Target, a bacterial HicA family toxin from a type II toxin-antitoxin system: MSQIAKLLEKLKRKPTPSDIPFSDVDRLLRAYGFVQRQPAGGSSHFTYTHPELTDFILTIARHGGKVKKGYVRKTVEAIERVRELYGGDLE

Starting nanobody: EVQLVESGGGLVQTGDSLRLSCAASGSISSIDSMAWFRQAPGKQRELVARVIDDSERFYADFAKVRFTISRDTAKQTVYLQMSSLRPEDTAVYYCAVYDDRGDYWGQGTQVTVSS

A model of the two together, with the target as the first chain:
């Protein structure tokens, strides 16, 4: 199993995990084409946009280098939205 | 440093096929995804196809039937097989690579489809 597939599977577990490293969330989002728009200069919140999702903004809070389960869930939902946009089929 | 080199573009006729190649070179530890985008004059850049890892593939609606994305992990190369080309496929085609450090873009290769 590749690193991105393993990472997405980890975030999709039930119950939704907490204490996910922010770097893992960022890597997963970037692999699916999300772009971080506002790197924090003291902010705990990071904004992501996607060129194929007009007017969509995803905000992820980082606390101690980790991401809480509410934001883990939002990350999974954003990725599934991209996958649904393209028909998301595995080949 | 990572460098991307696209090739395979050119002038073709309606109905022809082309295969675009994009080779990544330099210090890449792990490639998370690779994609093709295109941009026609006066239009916004749009996704053509993306492959996540070496398995999950996404295609724009215009590409789903006529184009196939693939990658050769050993050569760090992504391909776009384009068939049944139409004049509206005329654009500069860009390769993008995403690794654990960031994203990288090629210079683009021109594809021109005449009627």
């Amino acid at each position: 199993m590749s690193q991105i597939a393993k990472l997405l599977e980890k975030l999709k577990r039930k119950p939704t995990p907490s204490d996910i490293p922010f770097s893992d969330v960022d890597r997963l989002l970037r692999a699916y084409g999300f772009v971080q728009r506002q790197p924090a200069g003291g902010s705990s919140h990071f904004t992501y946009t996607h060129p194929e999702l007009t007017d969509f903004i995803l905000t992820i809070a980082r606390h101690g280098g980790k991401v809480k389960k509410g934001y883990v869930r939002k990350t999974v939902e954003a990725i599934e939205r991209v996958r649904e946009l393209y028909g998301g089929d595995l080949e | 440093e990572v460098q991307l080199v696209e090739s395979g573009g050119g002038l073709v006729q309606t109905g022809d096929s082309l295969r675009l190649s994009c080779a990544a070179s330099g210090s890449i530890s792990s490639i998370d995804s690779m994609a093709w985008f295109r941009q026609a004059p006066g239009k916004q850049r749009e996704l053509v196809a993306r492959v996540i890892d070496d398995s999950e593939r996404f295609y724009a609606d215009f590409a789903k039937v006529r184009f196939t994305i693939s990658r050769d992990t050993a050569k760090q190369t992504v391909y776009l097989q384009m068939s049944s080309l139409r004049p509206e496929d005329t654009a500069v085609y860009y390769c993008a690579v995403y690794d654990d450090r960031g994203d990288y873009w090629g210079q683009g290769t021109q594809v021109t489809v005449s009627s």

The site comprised target helix residues, including I4, R27, R30, A31, Y32, R83 and Y86, and adjoining loops. The nanobody's CDR1 lay against I4, R27 and A31, its CDR2 stretched from S2 across Y32 to Y86, and its CDR3 met R27 and R30. Numbering is sequential along each chain, without an antibody scheme.

Every structure here, and every gain, loss or tie, is a computational estimate rather than a measurement. Each variant was built on and compared with the template, the best design so far. Changes always refer to nanobody residues.

## Variant 1: three peripheral positions

S55->R in CDR2 was combined with R101->W and G102->Y in CDR3. S55 had only grazed target E91, and the other two had grazed target R30. The modelled interaction became much weaker. No reliable pose emerged, and the loss could not be assigned to any one change.

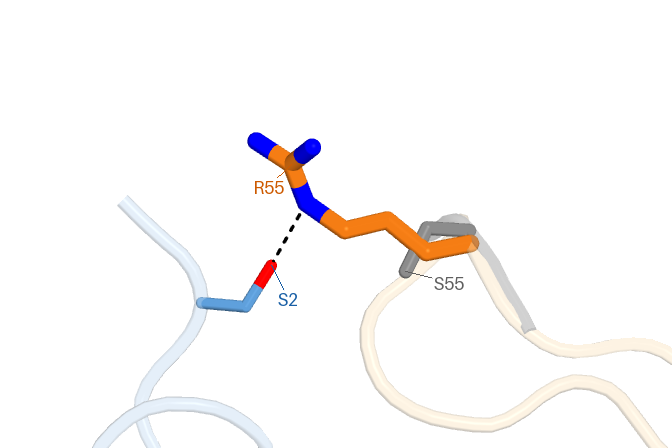
S55->R near target S2, with the old side chain gray, the new one orange and the target blue, as in all close-ups. Dashes in these pictures mark polar contacts in a single prediction; the text counts only contacts that most of the models share.

## Variant 2: charge in CDR1

D32->Q replaced an aspartate that rested against target I4 and R27 and formed a salt bridge with the arginine. This was expected to reduce affinity. The complex could not be modelled confidently, but neutral glutamine cannot form a salt bridge, which suggested that the charge mattered.

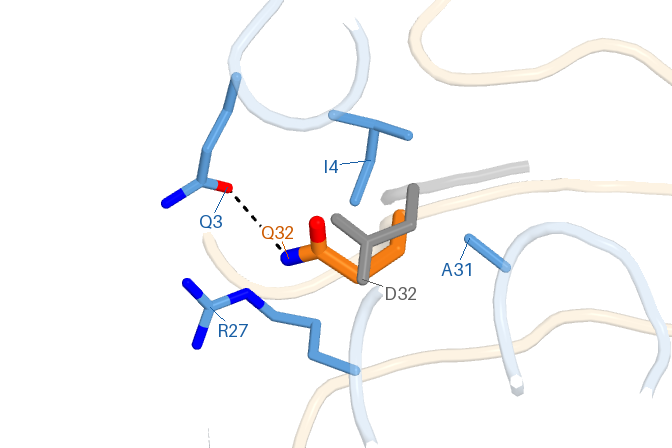
D32->Q with target Q3, I4, R27 and A31.

## Variant 3: acid to amide

D53->N altered a CDR2 residue that hydrogen-bonded to target S2 and the backbone of I4 and A5. The modelled interaction weakened, and the pose became uncertain. Exposed backbone NH groups at the start of a helix welcome acceptors, so swapping one of aspartate's oxygens for a donor may have made a poorer match.

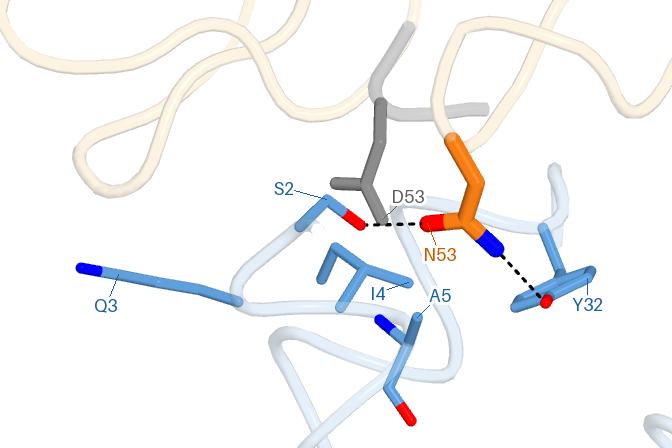
D53->N with target S2, Q3, I4, A5 and Y32.

## Variant 4: asparagine at position 33

S33->N enlarged a CDR1 serine that sat against target A31 and hydrogen-bonded to its backbone. A large reduction in affinity was predicted. There was no dependable pose to inspect, though asparagine may have been too bulky so close to the helix.

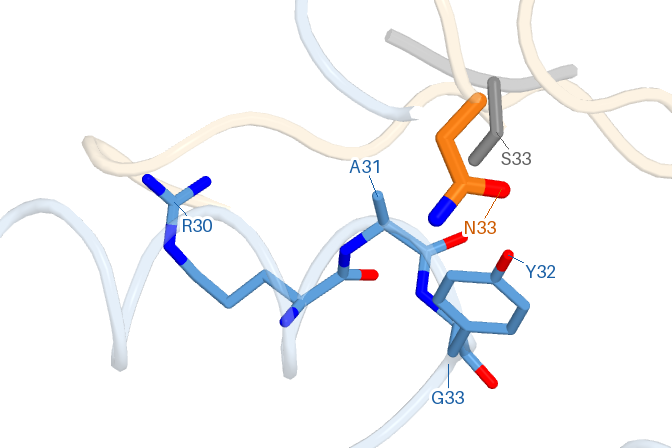
S33->N laid onto the template's pose, with target R30, A31, Y32 and G33.

## Variant 5: alanine at position 33

S33->A removed the hydroxyl from the same serine facing target A31. The modelled interaction grew stronger, and this variant became the template. Alanine kept the packing without the hydrogen bond, while nanobody I52 gained contact with target A31 and nanobody G102 made a backbone hydrogen bond to target R30. A small nonpolar group apparently suited this spot better than a hydroxyl, which is costly to strip of water.

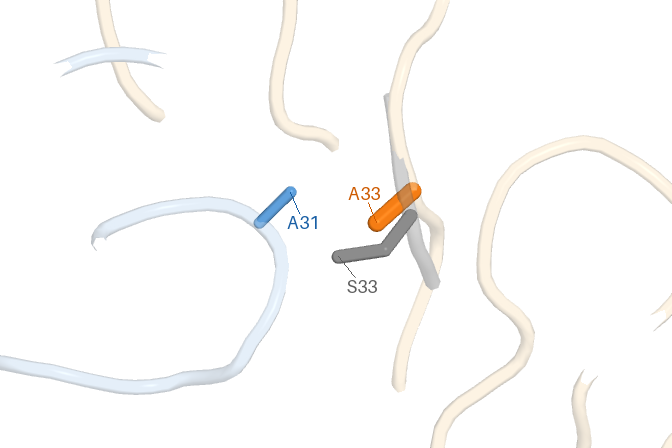
S33->A with target A31.

## Variant 6: the start of CDR2

R50->N shortened an arginine that lay against target Y32. The change was expected to reduce affinity sharply. No trustworthy pose was found, but asparagine probably lacked the reach to cover the tyrosine as arginine had.

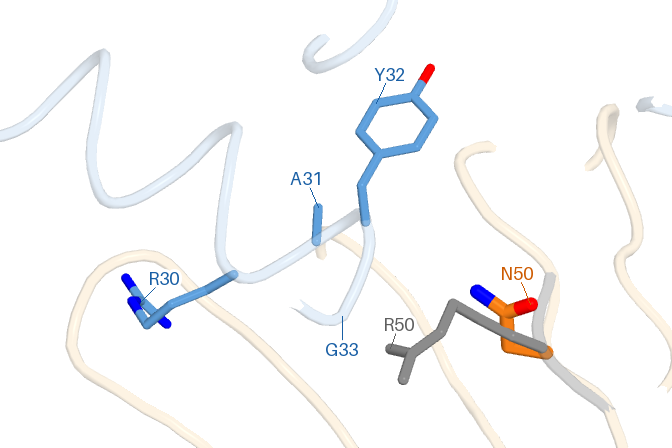
R50->N laid onto the template's pose, with target R30, A31, Y32 and G33.

## Variant 7: positions 59, 100 and 101

Y59->F in CDR2 accompanied D100->G and R101->V in CDR3. Y59 and R101 had only brushed target Y86 and R30, respectively, whereas D100 packed against target R27 and made a backbone hydrogen bond to R30.

The modelled interaction was weaker. F59 remained marginal, G100 hardly reached target R27, V101 had no lasting contact, and nanobody G102 lost its hydrogen bond. Thinner contact with the two target arginines was a plausible cause, although no change was isolated.

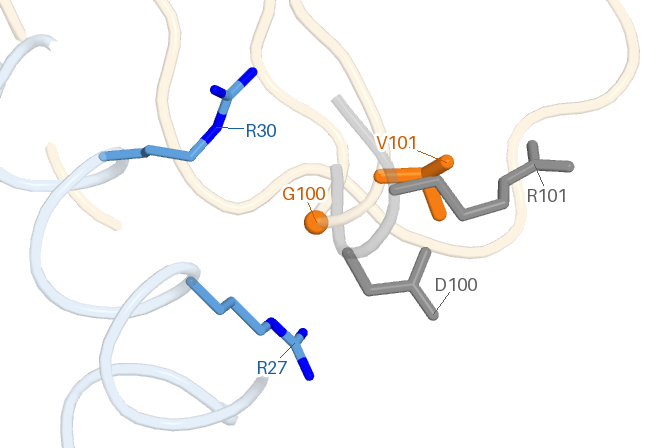
D100->G and R101->V with target R27 and R30.

## Variant 8: valine at position 58

F58->V replaced a CDR2 ring nestled against target Y32, R83, Y86 and G88. Predicted affinity fell steeply, and the nanobody had no well-defined placement. Valine is hydrophobic, but short and branched close to the backbone, so it may have failed to span the two target tyrosines.

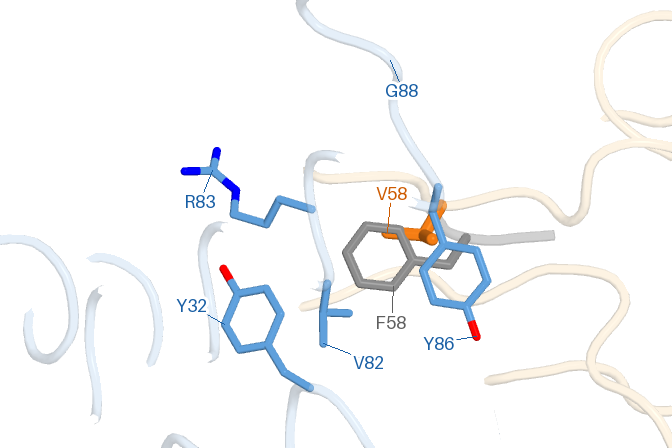
F58->V with target Y32, V82, R83, Y86 and G88.

## Variant 9: along CDR2

D53->F, R57->K and F58->N were made together. D53 had hydrogen-bonded around target S2, R57 had skimmed target G88 and D89, and F58 had contacted both target tyrosines. The modelled interaction weakened greatly, with no convincing pose. Either a bulky ring at the helix tip or a polar amide in the aromatic patch could have been responsible.

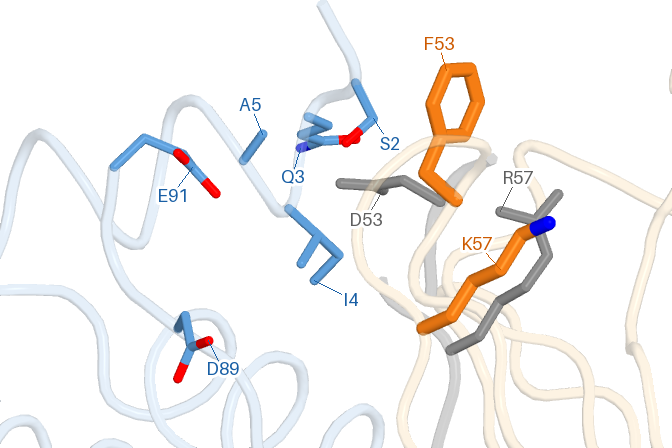
D53->F and R57->K with target S2, Q3, I4, A5, D89 and E91.

## Variant 10: one change in each loop

This variant carried S30->M, Y59->I and D100->S. S30 had lightly touched target Q3 and R27, Y59 had brushed target Y86, and D100 had engaged target R27 and R30.

The combination was expected to reduce affinity substantially. M30 reached target Q3, but I59 made no stable contact, and S100 kept only the packing against target R27. Nanobody I52 also lost target A31, and G102 its hydrogen bond. These scattered losses probably outweighed the one new contact.

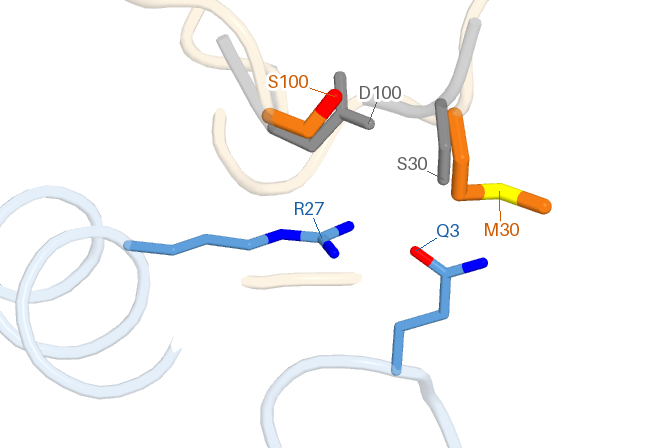
D100->S and S30->M with target Q3 and R27.

## Variant 11: leucine at position 58

F58->L put an aliphatic side chain where the ring had met target Y32, R83, Y86 and G88. This was expected to enhance affinity, and the variant became the template, retaining S33->A.

L58 packed against just the two tyrosines. Nanobody Y59 gained a backbone-to-backbone hydrogen bond with target Y86, and framework K64 settled against that tyrosine, although framework L47 left it and G102 lost its bond to target R30. Longer than valine yet smaller than phenylalanine, leucine may have filled the patch while letting the neighboring backbone approach.

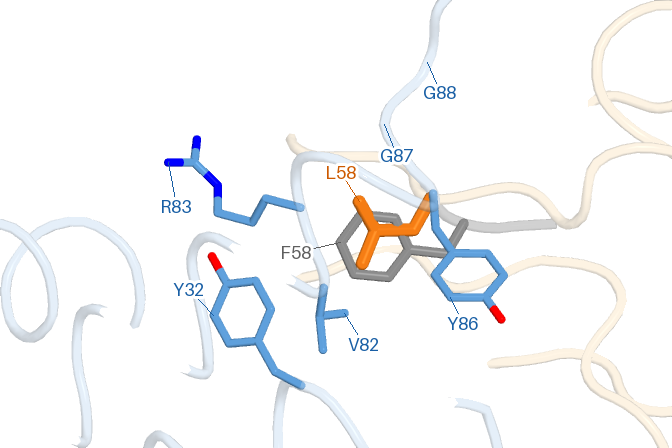
F58->L with target Y32, V82, R83, Y86, G87 and G88.

## Variant 12: positions 30, 50 and 55

S30->N, R50->Y and S55->D were combined. R50 had rested on target Y32, S30 had grazed target Q3 and R27, and S55 had no persistent contact.

The modelled interaction stayed about as strong, so the template was kept. However, the nanobody adopted a different pose, with Y50 against target T47 and I57, and neither N30 nor D55 steadily engaged. The tie therefore did not show that tyrosine could replace arginine in the original arrangement.

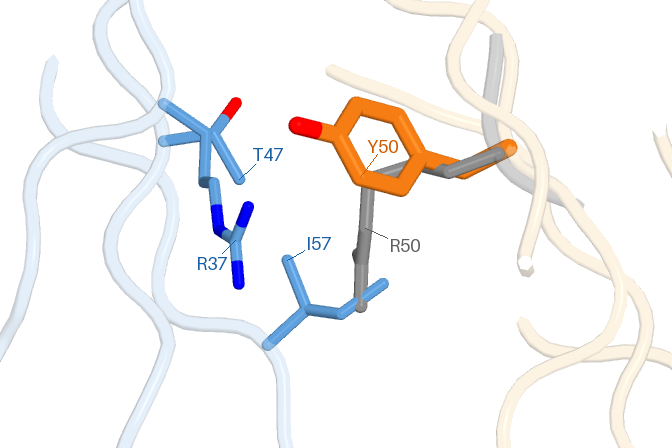
R50->Y with target R37, T47 and I57, the template laid onto the new pose.

## Variant 13: glycine at position 99

D99->G removed the side chain of a CDR3 residue whose backbone hydrogen-bonded to target R30. Predicted affinity was essentially unchanged, and the template stayed. Glycine made the same bond, suggesting that the main chain did the work here.

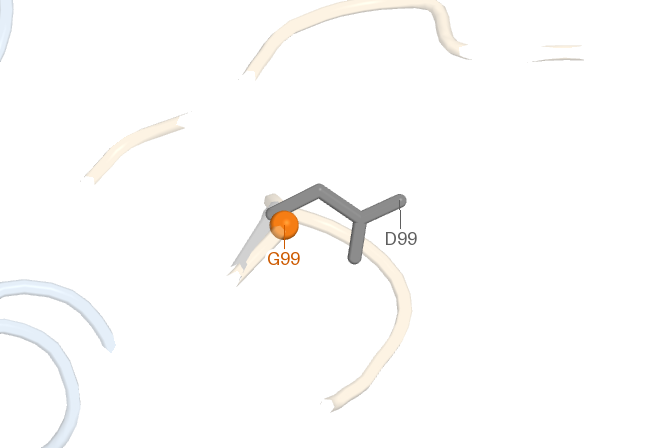
D99->G, with no target residue close enough to be drawn.

## Variant 14: positions 30, 52 and 53

S30->I was joined by I52->V and D53->G. S30 had been at the fringe of target Q3 and R27, I52 had packed against target I4 and Y32, and D53 had hydrogen-bonded to the backbone of target Q3, I4 and A5.

The modelled interaction strengthened, and all three changes entered the template. I30 packed against target Q3, V52 against target A31 and Y32, and nanobody Y59 against target G88, while G53 merely skimmed target S2. Better packing may have offset the lost hydrogen bonds, with glycine avoiding the mismatch that asparagine or phenylalanine could have introduced. No single change could be credited.

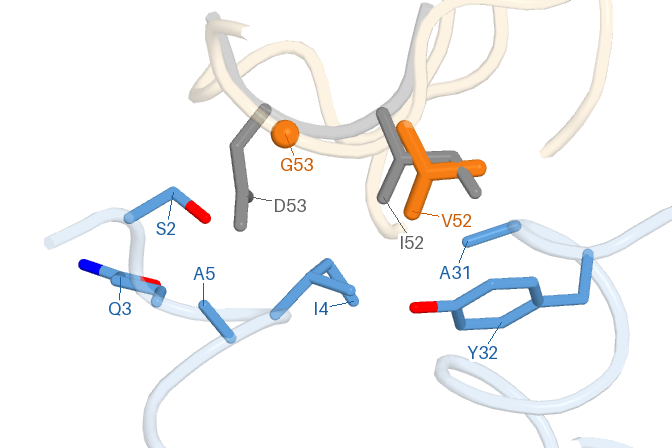
D53->G and I52->V with target S2, Q3, I4, A5, A31 and Y32.

## Variant 15: three acidic residues

D32->T, E56->A and D100->E were made together. D32 had formed a salt bridge with target R27. E56 had formed another with target R83 and hydrogen-bonded to target Y32, while D100 had contacted target R27 and R30.

The modelled interaction became far weaker. T32 retained its packing, A56 touched target L90 instead, and E100 scarcely met target R27. Nanobody D99 lost its hydrogen bond, Y59 left target G88, R57 switched its backbone bond from target G88 to D89, and L47 regained target Y86. Losing both salt bridges was a likely contributor.

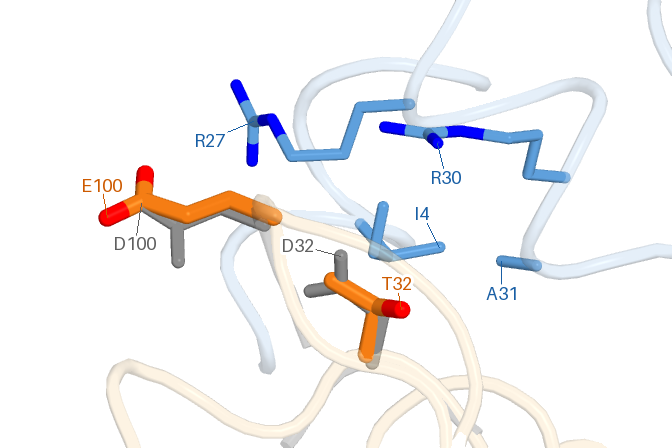
D32->T and D100->E with target I4, R27, R30 and A31.

## Variant 16: arginine at position 102

G102->R added a long, positive side chain where glycine had just brushed target R30. Little effect on affinity was predicted, and the change was not kept. R102 was equally peripheral, probably leaving its charge in solvent.

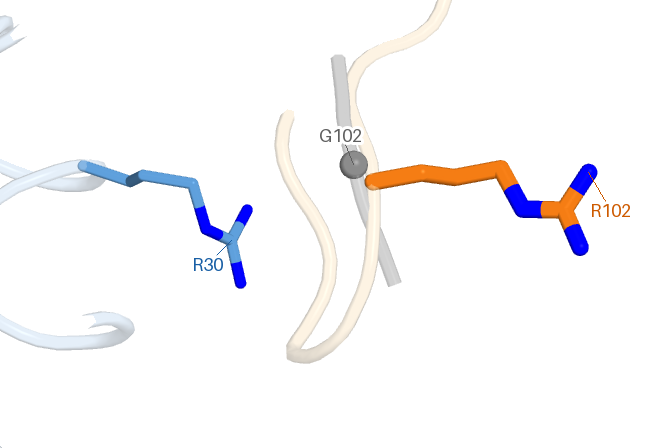
G102->R with target R30.

## Variant 17: alanine at position 99

D99->A revisited the residue whose backbone bonded to target R30. The modelled interaction held roughly steady, leaving the template in place. A99 preserved that bond, while nanobody D103 gained a salt bridge with target R30 and D100 lost its backbone bond to it. These shifts may have cancelled out.

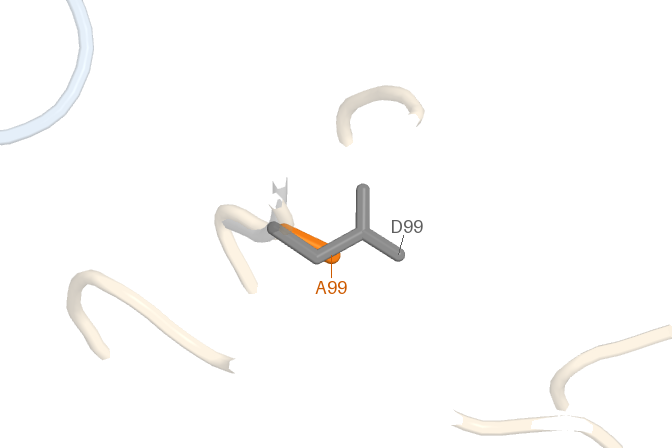
D99->A, with no target residue close enough to be drawn.

## The resulting design

The best design was variant 14: EVQLVESGGGLVQTGDSLRLSCAASGSISIIDAMAWFRQAPGKQRELVARVVGDSERLYADFAKVRFTISRDTAKQTVYLQMSSLRPEDTAVYYCAVYDDRGDYWGQGTQVTVSS

It carried S30->I, S33->A, I52->V, D53->G and F58->L. Its interface was modelled with confidence, and its predicted interaction was much stronger than the starting nanobody's.

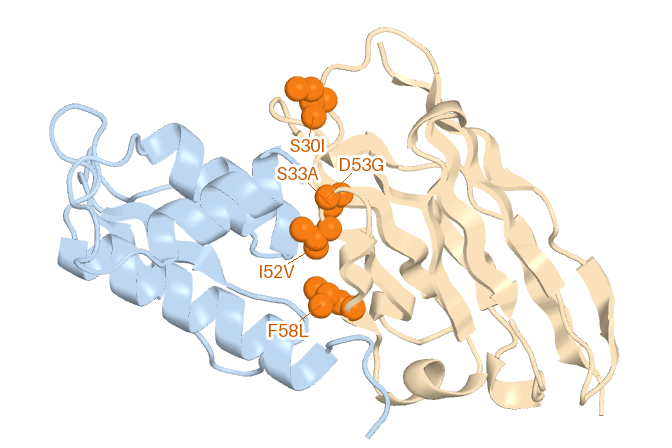
The final complex, with the target pale blue, the nanobody pale orange and side chains that differ from the start as orange spheres.

## What the predictions favor

The predictions favor closely fitted nonpolar side chains over target A31, Y32 and Y86: alanine at nanobody position 33 and leucine at 58, with R50 also covering Y32. I30, V52 and G53 are supported only as a set.

Around this core, they favor acidic nanobody residues facing target arginines, D32 at R27 and probably E56 at R83 and D100 near R27, though the last two were never changed alone. Nanobody positions 57, 59, 99 and 100 supply backbone hydrogen bonds, and framework K64 contacts target L85 and Y86. Position 99 tolerates small side chains, and 102 tolerates arginine, without predicted benefit.

The changes to avoid in the nanobody are asparagine at 33, 50 or 53, valine at 58, and removal of the charge at 32.